A glutamate on one helix of the target, a DNA-binding protein from an unclassified Candidatus Bathyarchaeota archaeon, is the landmark of this site. In the starting design, an antibody Fv, aromatic, aliphatic and basic side chains from the heavy-chain CDRs converge on it.

The target sequence, possibly a single domain of the protein: MVPIANLCRRYLMEKSGRVREEVKWWVEVARKNLERAEASVERGDFEAAVFWSQQTVEFMLKALVLFKGMLPPKTHNLVELYGLVRDLVGDVAEELLSELTPYYSISRYPDIFPGVPVVHRNTALRFLKFSRELFRKACEVMGVEV

The starting Fv: VH: EVQLVESGGGLVKPGGSLKLSCTASGFTFSRSYMSWVRQTPEKRLEWVAFISPDSRTIYYPDTVKGRFTISRDNAENTLYLQMSSLKSEDTAIYYCARRKKLSFDYWGLGTTLTVSS VL: DIQMTQSPSSLSASLGGRVTITCKASQDIIDVLAWYQHKPGKGPRLLIHYADELQPGIPSRFSGSGSGRDYSFSISNLEPEDVATYYCLQSYKGSSFGAGTKLELK

Co-folded model of the target and the binder:
Amino acid sequence: MVPIANLCRRYLMEKSGRVREEVKWWVEVARKNLERAEASVERGDFEAAVFWSQQTVEFMLKALVLFKGMLPPKTHNLVELYGLVRDLVGDVAEELLSELTPYYSISRYPDIFPGVPVVHRNTALRFLKFSRELFRKACEVMGVEV
Amino acid sequence: EVQLVESGGGLVKPGGSLKLSCTASGFTFSRSYMSWVRQTPEKRLEWVAFISPDSRTIYYPDTVKGRFTISRDNAENTLYLQMSSLKSEDTAIYYCARRKKLSFDYWGLGTTLTVSS
Amino acid sequence: DIQMTQSPSSLSASLGGRVTITCKASQDIIDVLAWYQHKPGKGPRLLIHYADELQPGIPSRFSGSGSGRDYSFSISNLEPEDVATYYCLQSYKGSSFGAGTKLELK
Repeated sequence: MVPIANLCRRYLMEKSGRVREEVKWWVEVARKNLERAEASVERGDFEAAVFWSQQTVEFMLKALVLFKGMLPPKTHNLVELYGLVRDLVGDVAEELLSELTPYYSISRYPDIFPGVPVVHRNTALRFLKFSRELFRKACEVMGVEV
Repeated sequence: EVQLVESGGGLVKPGGSLKLSCTASGFTFSRSYMSWVRQTPEKRLEWVAFISPDSRTIYYPDTVKGRFTISRDNAENTLYLQMSSLKSEDTAIYYCARRKKLSFDYWGLGTTLTVSS
Repeated sequence: DIQMTQSPSSLSASLGGRVTITCKASQDIIDVLAWYQHKPGKGPRLLIHYADELQPGIPSRFSGSGSGRDYSFSISNLEPEDVATYYCLQSYKGSSFGAGTKLELK
């Protein structure tokens, strides 16, 4: 990461106020993803619940990357994204991020992505609770209303 | 078969230093989260260090932060704990432990550190 | 830091009986809780992770339950080999052990 390039990018975004609006957009999409995860648990669709939990966390971590003045990388790897923003959020259960990461590819078409068969209710609830807590903490860090 | 073998314990005076080692076998060490956990003479268990597979994430409790350094050599399947500024409260059996599913699923037999004047 | 309050500190029970040990966390740990058995001269043994998931090879007479901040561990049909000290562990934020419960047979 080139320090001069990052400094220039941050300066331009802060001056225009566009950083605040783009961060709010990422947070709003993440909030909708969290609502979808909650609804999926309620209807017993536990595979969808972990997918939306993963998407909630991914979008919030990308929002934090942008808030820090960096360009969010195009990745689904939650541990990699967390590494860029751990100074902002502090201790997070990185091992849960690692376990949640593969669910970005869980499909309603199960023949496309092997390796995540049945998602049990307890697994879906654990990741839902985790994603909700991370969402709330990230909003507090960024000073964004939920 | 998972095996974790600790070594390097001994008797040290307060303020001293000691380095513990743990040799791992029977699993892919380079892809595993690892920790050191100690048992005090009062039989309390205390986690003292955590390290990610690539060493990019390292955590310590406040009781040892700044005095203990966890590290790993993935080529040699070895975990380390460098301890400095040792206090009598650091007297314990030190276990090497593997992390899986946010648990310590395998432990060694431990190596004993005694900090005494 | 998350504090784990484990109760009781010691138990005495008869062969074939049932015991229950509890742990209370100072905050929600989202079921990231494990139970360990520790005997002198050995490393601790993982019995249960994620509050209620039994490790492979652990007898079904061991069980766990709970959610949020409140968790329980039970042993049914007590056997002589169950004489040990038992610990809970939260690993949601850092890692914190309960103080332990020493189990003895009458």

All structures and binding outcomes here are computed predictions, and none comes from an assay. Binder residues carry H: or L: for the heavy or light chain, and target residues have no prefix. Numbering is sequential along each chain and follows no antibody scheme.

That glutamate is E95. H:R99 forms a salt bridge with it, while H:Y33, H:F50 and H:L102 pack against it. Next door, E94 takes hydrogen bonds from H:Y33 and H:T57. In the light chain, L:Y50 hydrogen-bonds to E99 and leans on R126, L:I30 lies against R126 and K129, and L:Y92 covers L96. Each variant is made from, and compared with, the best design so far, which I call the template.

Judged against the starting template, H:S52T + H:L102V + L:Y92L confers greatly diminished predicted binding. In the template, H:S52 only grazes E94, H:L102 rests on E95 and L96, and L:Y92 both packs against L96 and hydrogen-bonds to E133. The variant cannot be placed reliably on the target, so there are no new contacts to read. Losing the tyrosine's ring and hydroxyl may matter, but the substitutions cannot be separated.

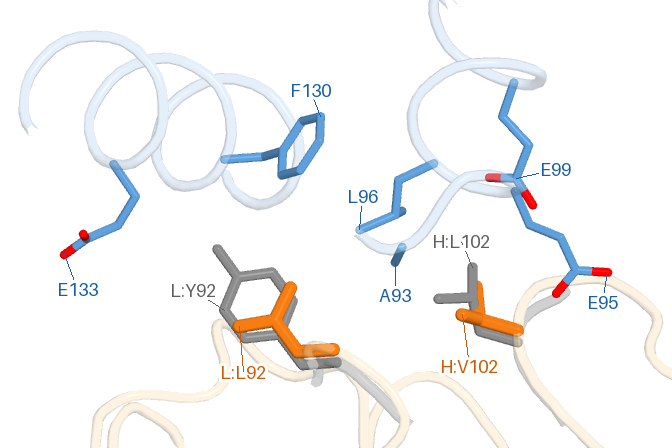
L:Y92L and H:L102V near E95, L96, F130 and E133, with old side chains in gray, new ones in orange and target residues in blue. These views use one predicted model apiece and draw its polar contacts as dashes; the text follows the consensus of the predictions, so the two can differ.

My prediction is that H:Y59V strengthens binding, and this variant becomes the template. The CDR-H2 tyrosine hydrogen-bonds to Y82 and lies against D91, whereas valine merely brushes D91. Across the interface, L:E53 gains a salt bridge with R126. The local losses do not explain an improvement; perhaps the smaller side chain lets the Fv settle more comfortably.

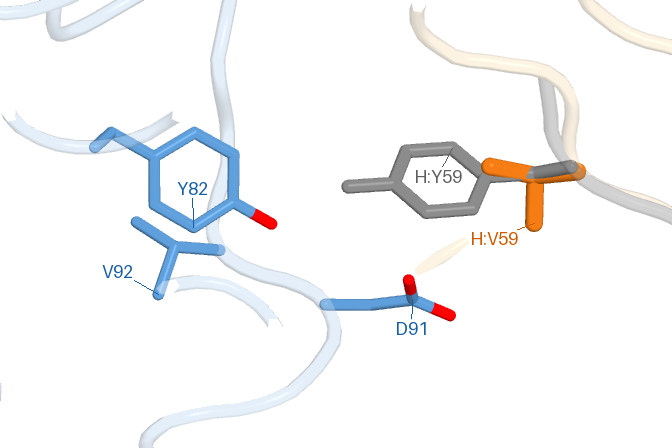
H:Y59V beside Y82, D91 and V92.

With H:L102S applied, binding is predicted to be enhanced, and the serine is carried forward. This CDR-H3 position goes from packing against E95 and L96 to lightly touching those residues and E99, while L:Y50 gains packing against E99. I infer that a small polar side chain suits the space between the glutamates better than leucine does, and may let its neighbors close in.

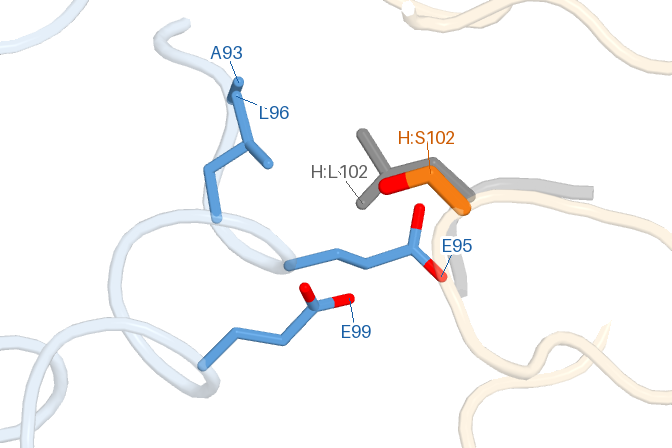
H:L102S facing A93, E95, L96 and E99.

Within the binder, the H:I58K change does not appreciably alter computed affinity, so the template stays. Neither isoleucine nor lysine holds a steady contact with the target from this CDR-H2 position. The adjacent H:T57 loses its packing against E94, at no evident net cost.

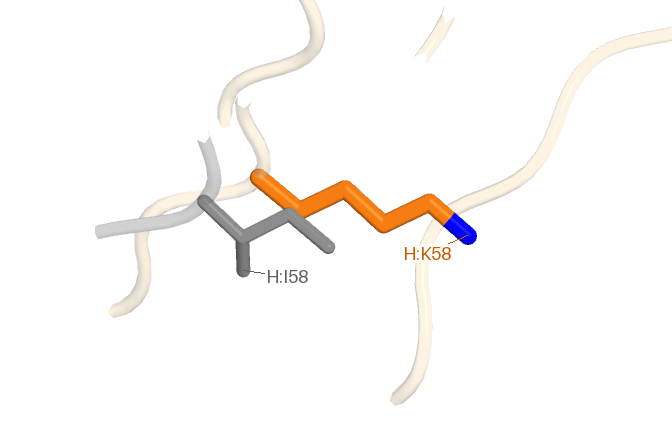
H:I58K, with no target residue close enough to be drawn.

Compared with the template, H:S102G confers diminished binding in the prediction. Glycine keeps a glancing contact with E95 but gives up the serine's with L96 and E99. H:F50 also comes off E95, although L:Y92 picks up F130. Smallness alone seems insufficient: the serine may offer a useful hydroxyl, or glycine may leave the loop too flexible.

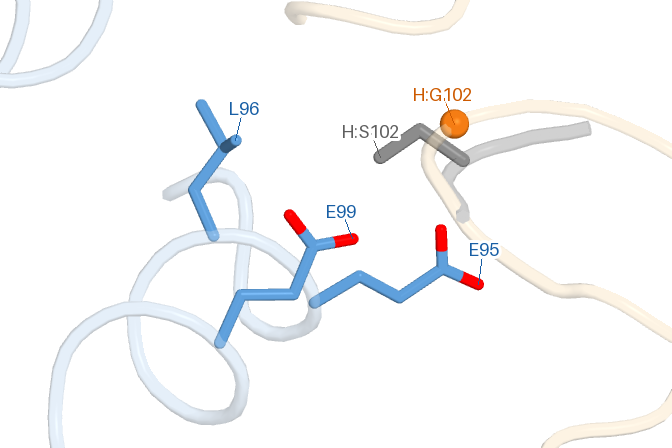
H:S102G next to E95, L96 and E99.

I expect H:S102Y to weaken binding severely. Where serine sits lightly against E95, L96 and E99, tyrosine leaves the Fv without a dependable binding position. The likeliest reading is that the ring is too bulky to fit between CDR-H3 and the helix.

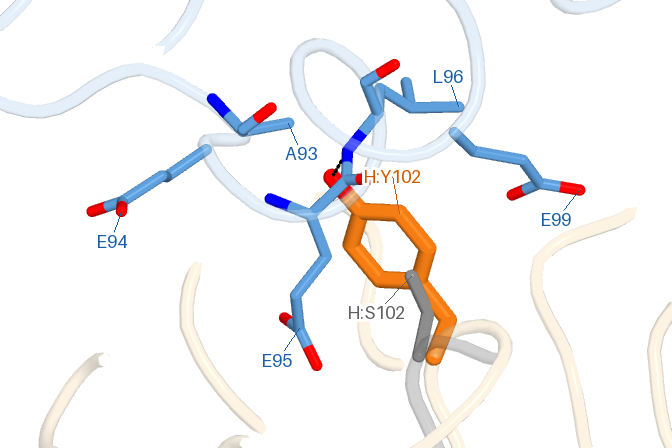
H:S102Y with A93, E94, E95, L96 and E99.

With L:Y92F in place, modelled binding is reduced. In the current template this CDR-L3 tyrosine packs against L96, but phenylalanine only skims A93, L96, F130 and E133, and L:Y50 loses its packing against E99. The starting hydrogen bond to E133 is no longer a steady feature of the template, so I cannot simply blame its loss. The hydroxyl may instead help to seat the ring.

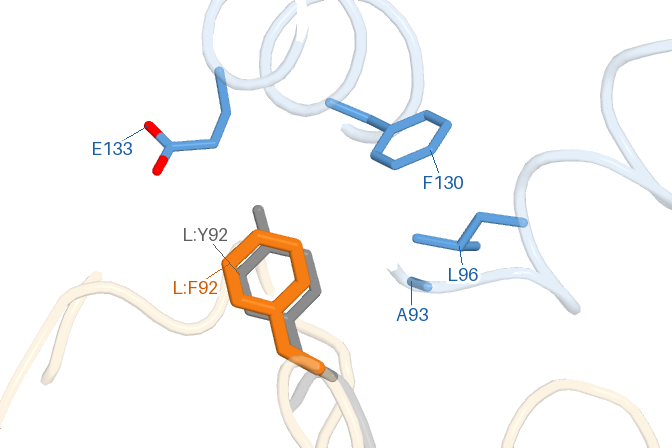
L:Y92F among A93, L96, F130 and E133.

The combined change H:I58K + L:I29V + L:D31G increases the binder's predicted affinity, and all three substitutions enter the template. H:K58 now just reaches R86, while L:V29, like the isoleucine before it, makes no lasting contact. Glycine removes the light touch of L:D31 on N122 and R126. These contacts explain little. Since H:I58K alone is about neutral, I suspect an adjustment of CDR-L1, but no single substitution can be credited.

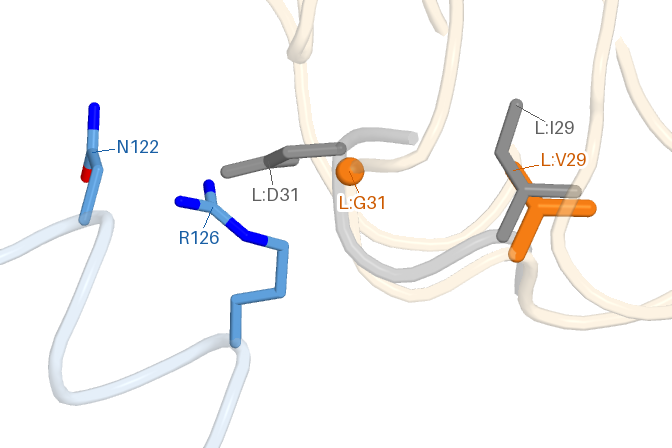
L:D31G and L:I29V near N122 and R126.

Set against this new template, H:S102H + L:Y50N + L:E53D confers much poorer computed binding. Histidine packs against E95 and L96 and hydrogen-bonds to E99, and L:D28 gains a salt bridge with K129. In CDR-L2, however, asparagine retains only the contact with R126, giving up the tyrosine's packing against L96 and E99 and its hydrogen bond to E99. L:D53 also loses the glutamate's faint contacts with T123 and R126. Either the missing ring or crowding by histidine could outweigh the gains.

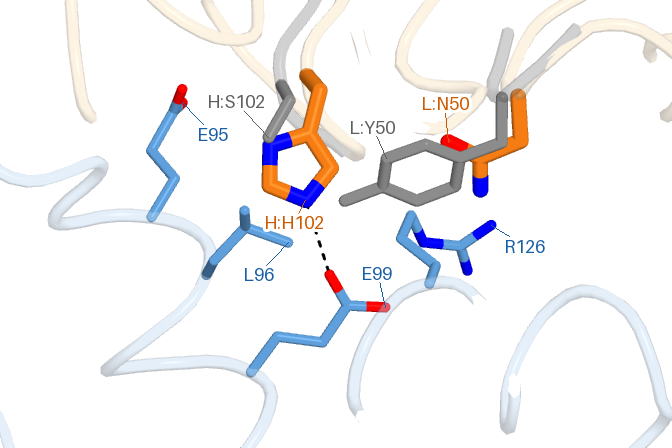
H:S102H and L:Y50N around E95, L96, E99 and R126.

My expectation is that H:S102K greatly weakens binding. Lysine replaces the serine's light contacts with packing against E95 and L96 and a salt bridge to E95, so the contacts alone would suggest the opposite. E95 already pairs with H:R99 in the template, and confining another long, charged side chain there may cost more in desolvation and crowding than it returns.

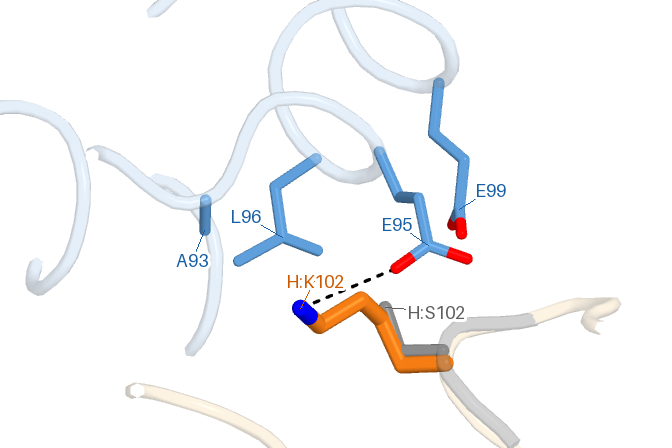
H:S102K alongside A93, E95, L96 and E99.

With H:Y33N applied, predicted binding is sharply reduced. The CDR-H1 tyrosine hydrogen-bonds to E94 and lays its ring across E94 and E95; with asparagine, no convincing complex emerges. An amide can also donate a hydrogen bond, but it probably lacks the reach and broad surface that these glutamates call for.

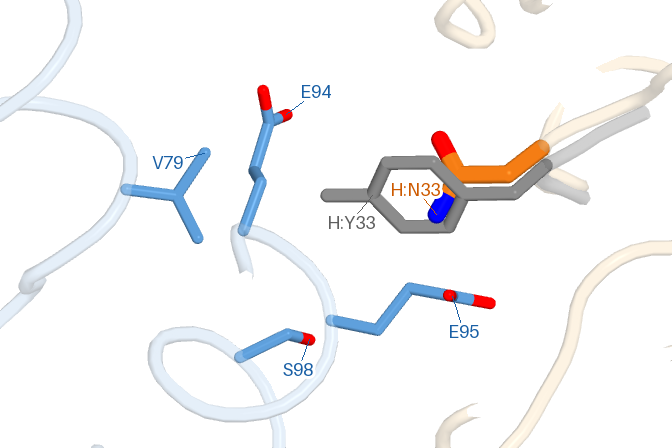
H:Y33N near V79, E94, E95 and S98, with the variant laid onto the earlier design's pose.

Within the binder, H:F50I + L:I30V + L:Y92F decreases modelled affinity by a wide margin. In the template, H:F50 packs against E95, L:I30 against R126, K129 and F130, and L:Y92 against A93, L96 and F130. The variant's placement is too uncertain to interpret. L:Y92F is unfavorable alone on the previous template, and trimming other packing residues plausibly compounds that, though their shares are unknown.

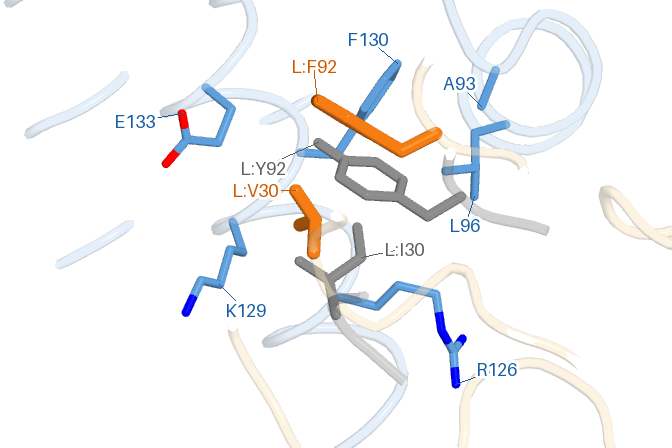
L:Y92F and L:I30V with L96, R126, K129, F130 and E133.

Relative to the template, H:F50V + L:E53D + L:Y92T confers far weaker predicted binding. Short, branched side chains replace the rings that lie on E95 and on the A93, L96 and F130 patch, and the glutamate that grazes T123 and R126 is shortened. Again there is no trustworthy bound arrangement. Lost aromatic packing is a reasonable suspect, but none of these substitutions is tested alone.

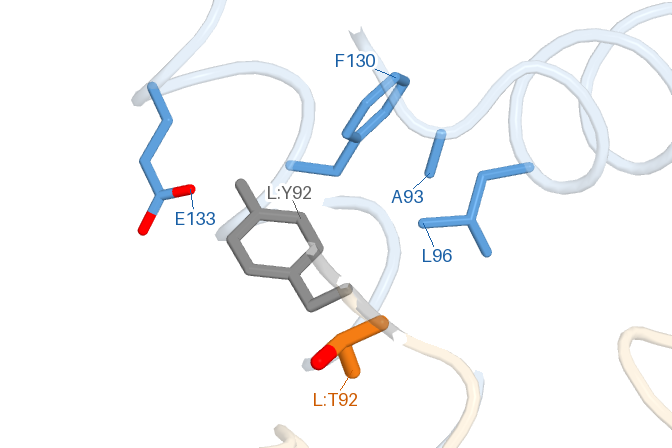
L:Y92T opposite A93, L96, F130 and E133.

The prediction is that L:Y50D weakens binding. Aspartate forms a salt bridge with R126 in exchange for the tyrosine's packing against L96, E99 and R126 and its hydrogen bond to E99. The Fv shifts, so that H:Y33 leaves E94 and E95, packs against S98 and E99, and hydrogen-bonds to the backbone of S98. This suggests that L:Y50 helps hold the whole binder in register, which a charge pair does not replace.

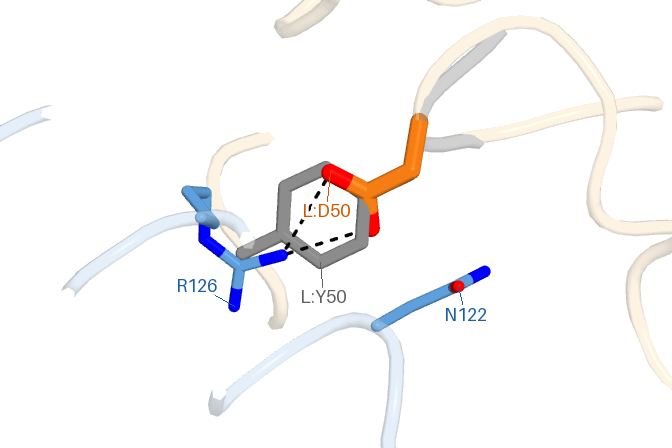
L:Y50D near N122 and R126, with the old binder laid onto the new pose.

The best design overall therefore carries H:I58K + H:Y59V + H:L102S + L:I29V + L:D31G. It is predicted to bind far better than the starting Fv, and its interface is modelled with confidence.

Its sequence: VH: EVQLVESGGGLVKPGGSLKLSCTASGFTFSRSYMSWVRQTPEKRLEWVAFISPDSRTKVYPDTVKGRFTISRDNAENTLYLQMSSLKSEDTAIYYCARRKKSSFDYWGLGTTLTVSS VL: DIQMTQSPSSLSASLGGRVTITCKASQDVIGVLAWYQHKPGKGPRLLIHYADELQPGIPSRFSGSGSGRDYSFSISNLEPEDVATYYCLQSYKGSSFGAGTKLELK

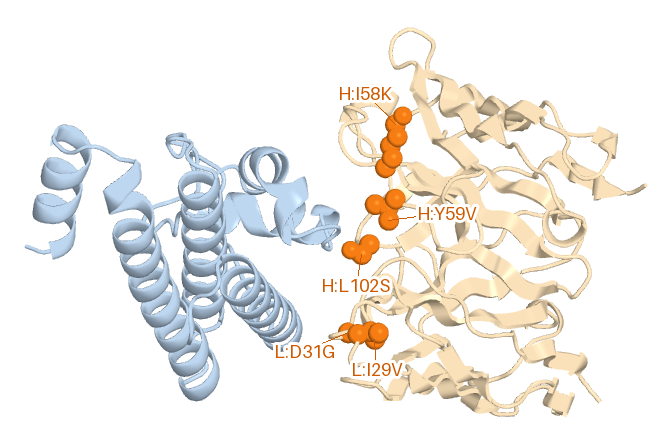
The whole final complex, with the target in pale blue, the binder in pale orange and the side chains that differ from the start as orange spheres.

For this target, the predictions favor a heavy chain that surrounds E94 and E95: tyrosine at H:33, with threonine at H:57 hydrogen-bonding to E94, phenylalanine at H:50 lying against E95, and arginine at H:99 pairing with its charge. In the light chain they favor tyrosine at L:50, spanning L96, E99 and R126, and tyrosine at L:92, covering A93, L96 and F130. Aliphatic L:I30 and L:V32 pack around R126, and L:D52 hydrogen-bonds to N122. Single substitutions support the three tyrosines, while the case for the others rests mainly on their modelled contacts.

Around these anchors, the predictions prefer modest side chains: valine at H:59 beside D91, and serine at H:102, where leucine and glycine do less well and tyrosine and lysine far less. They argue against shrinking the anchoring tyrosines, and against adding a salt bridge at the price of a well-seated ring or extra bulk next to E95.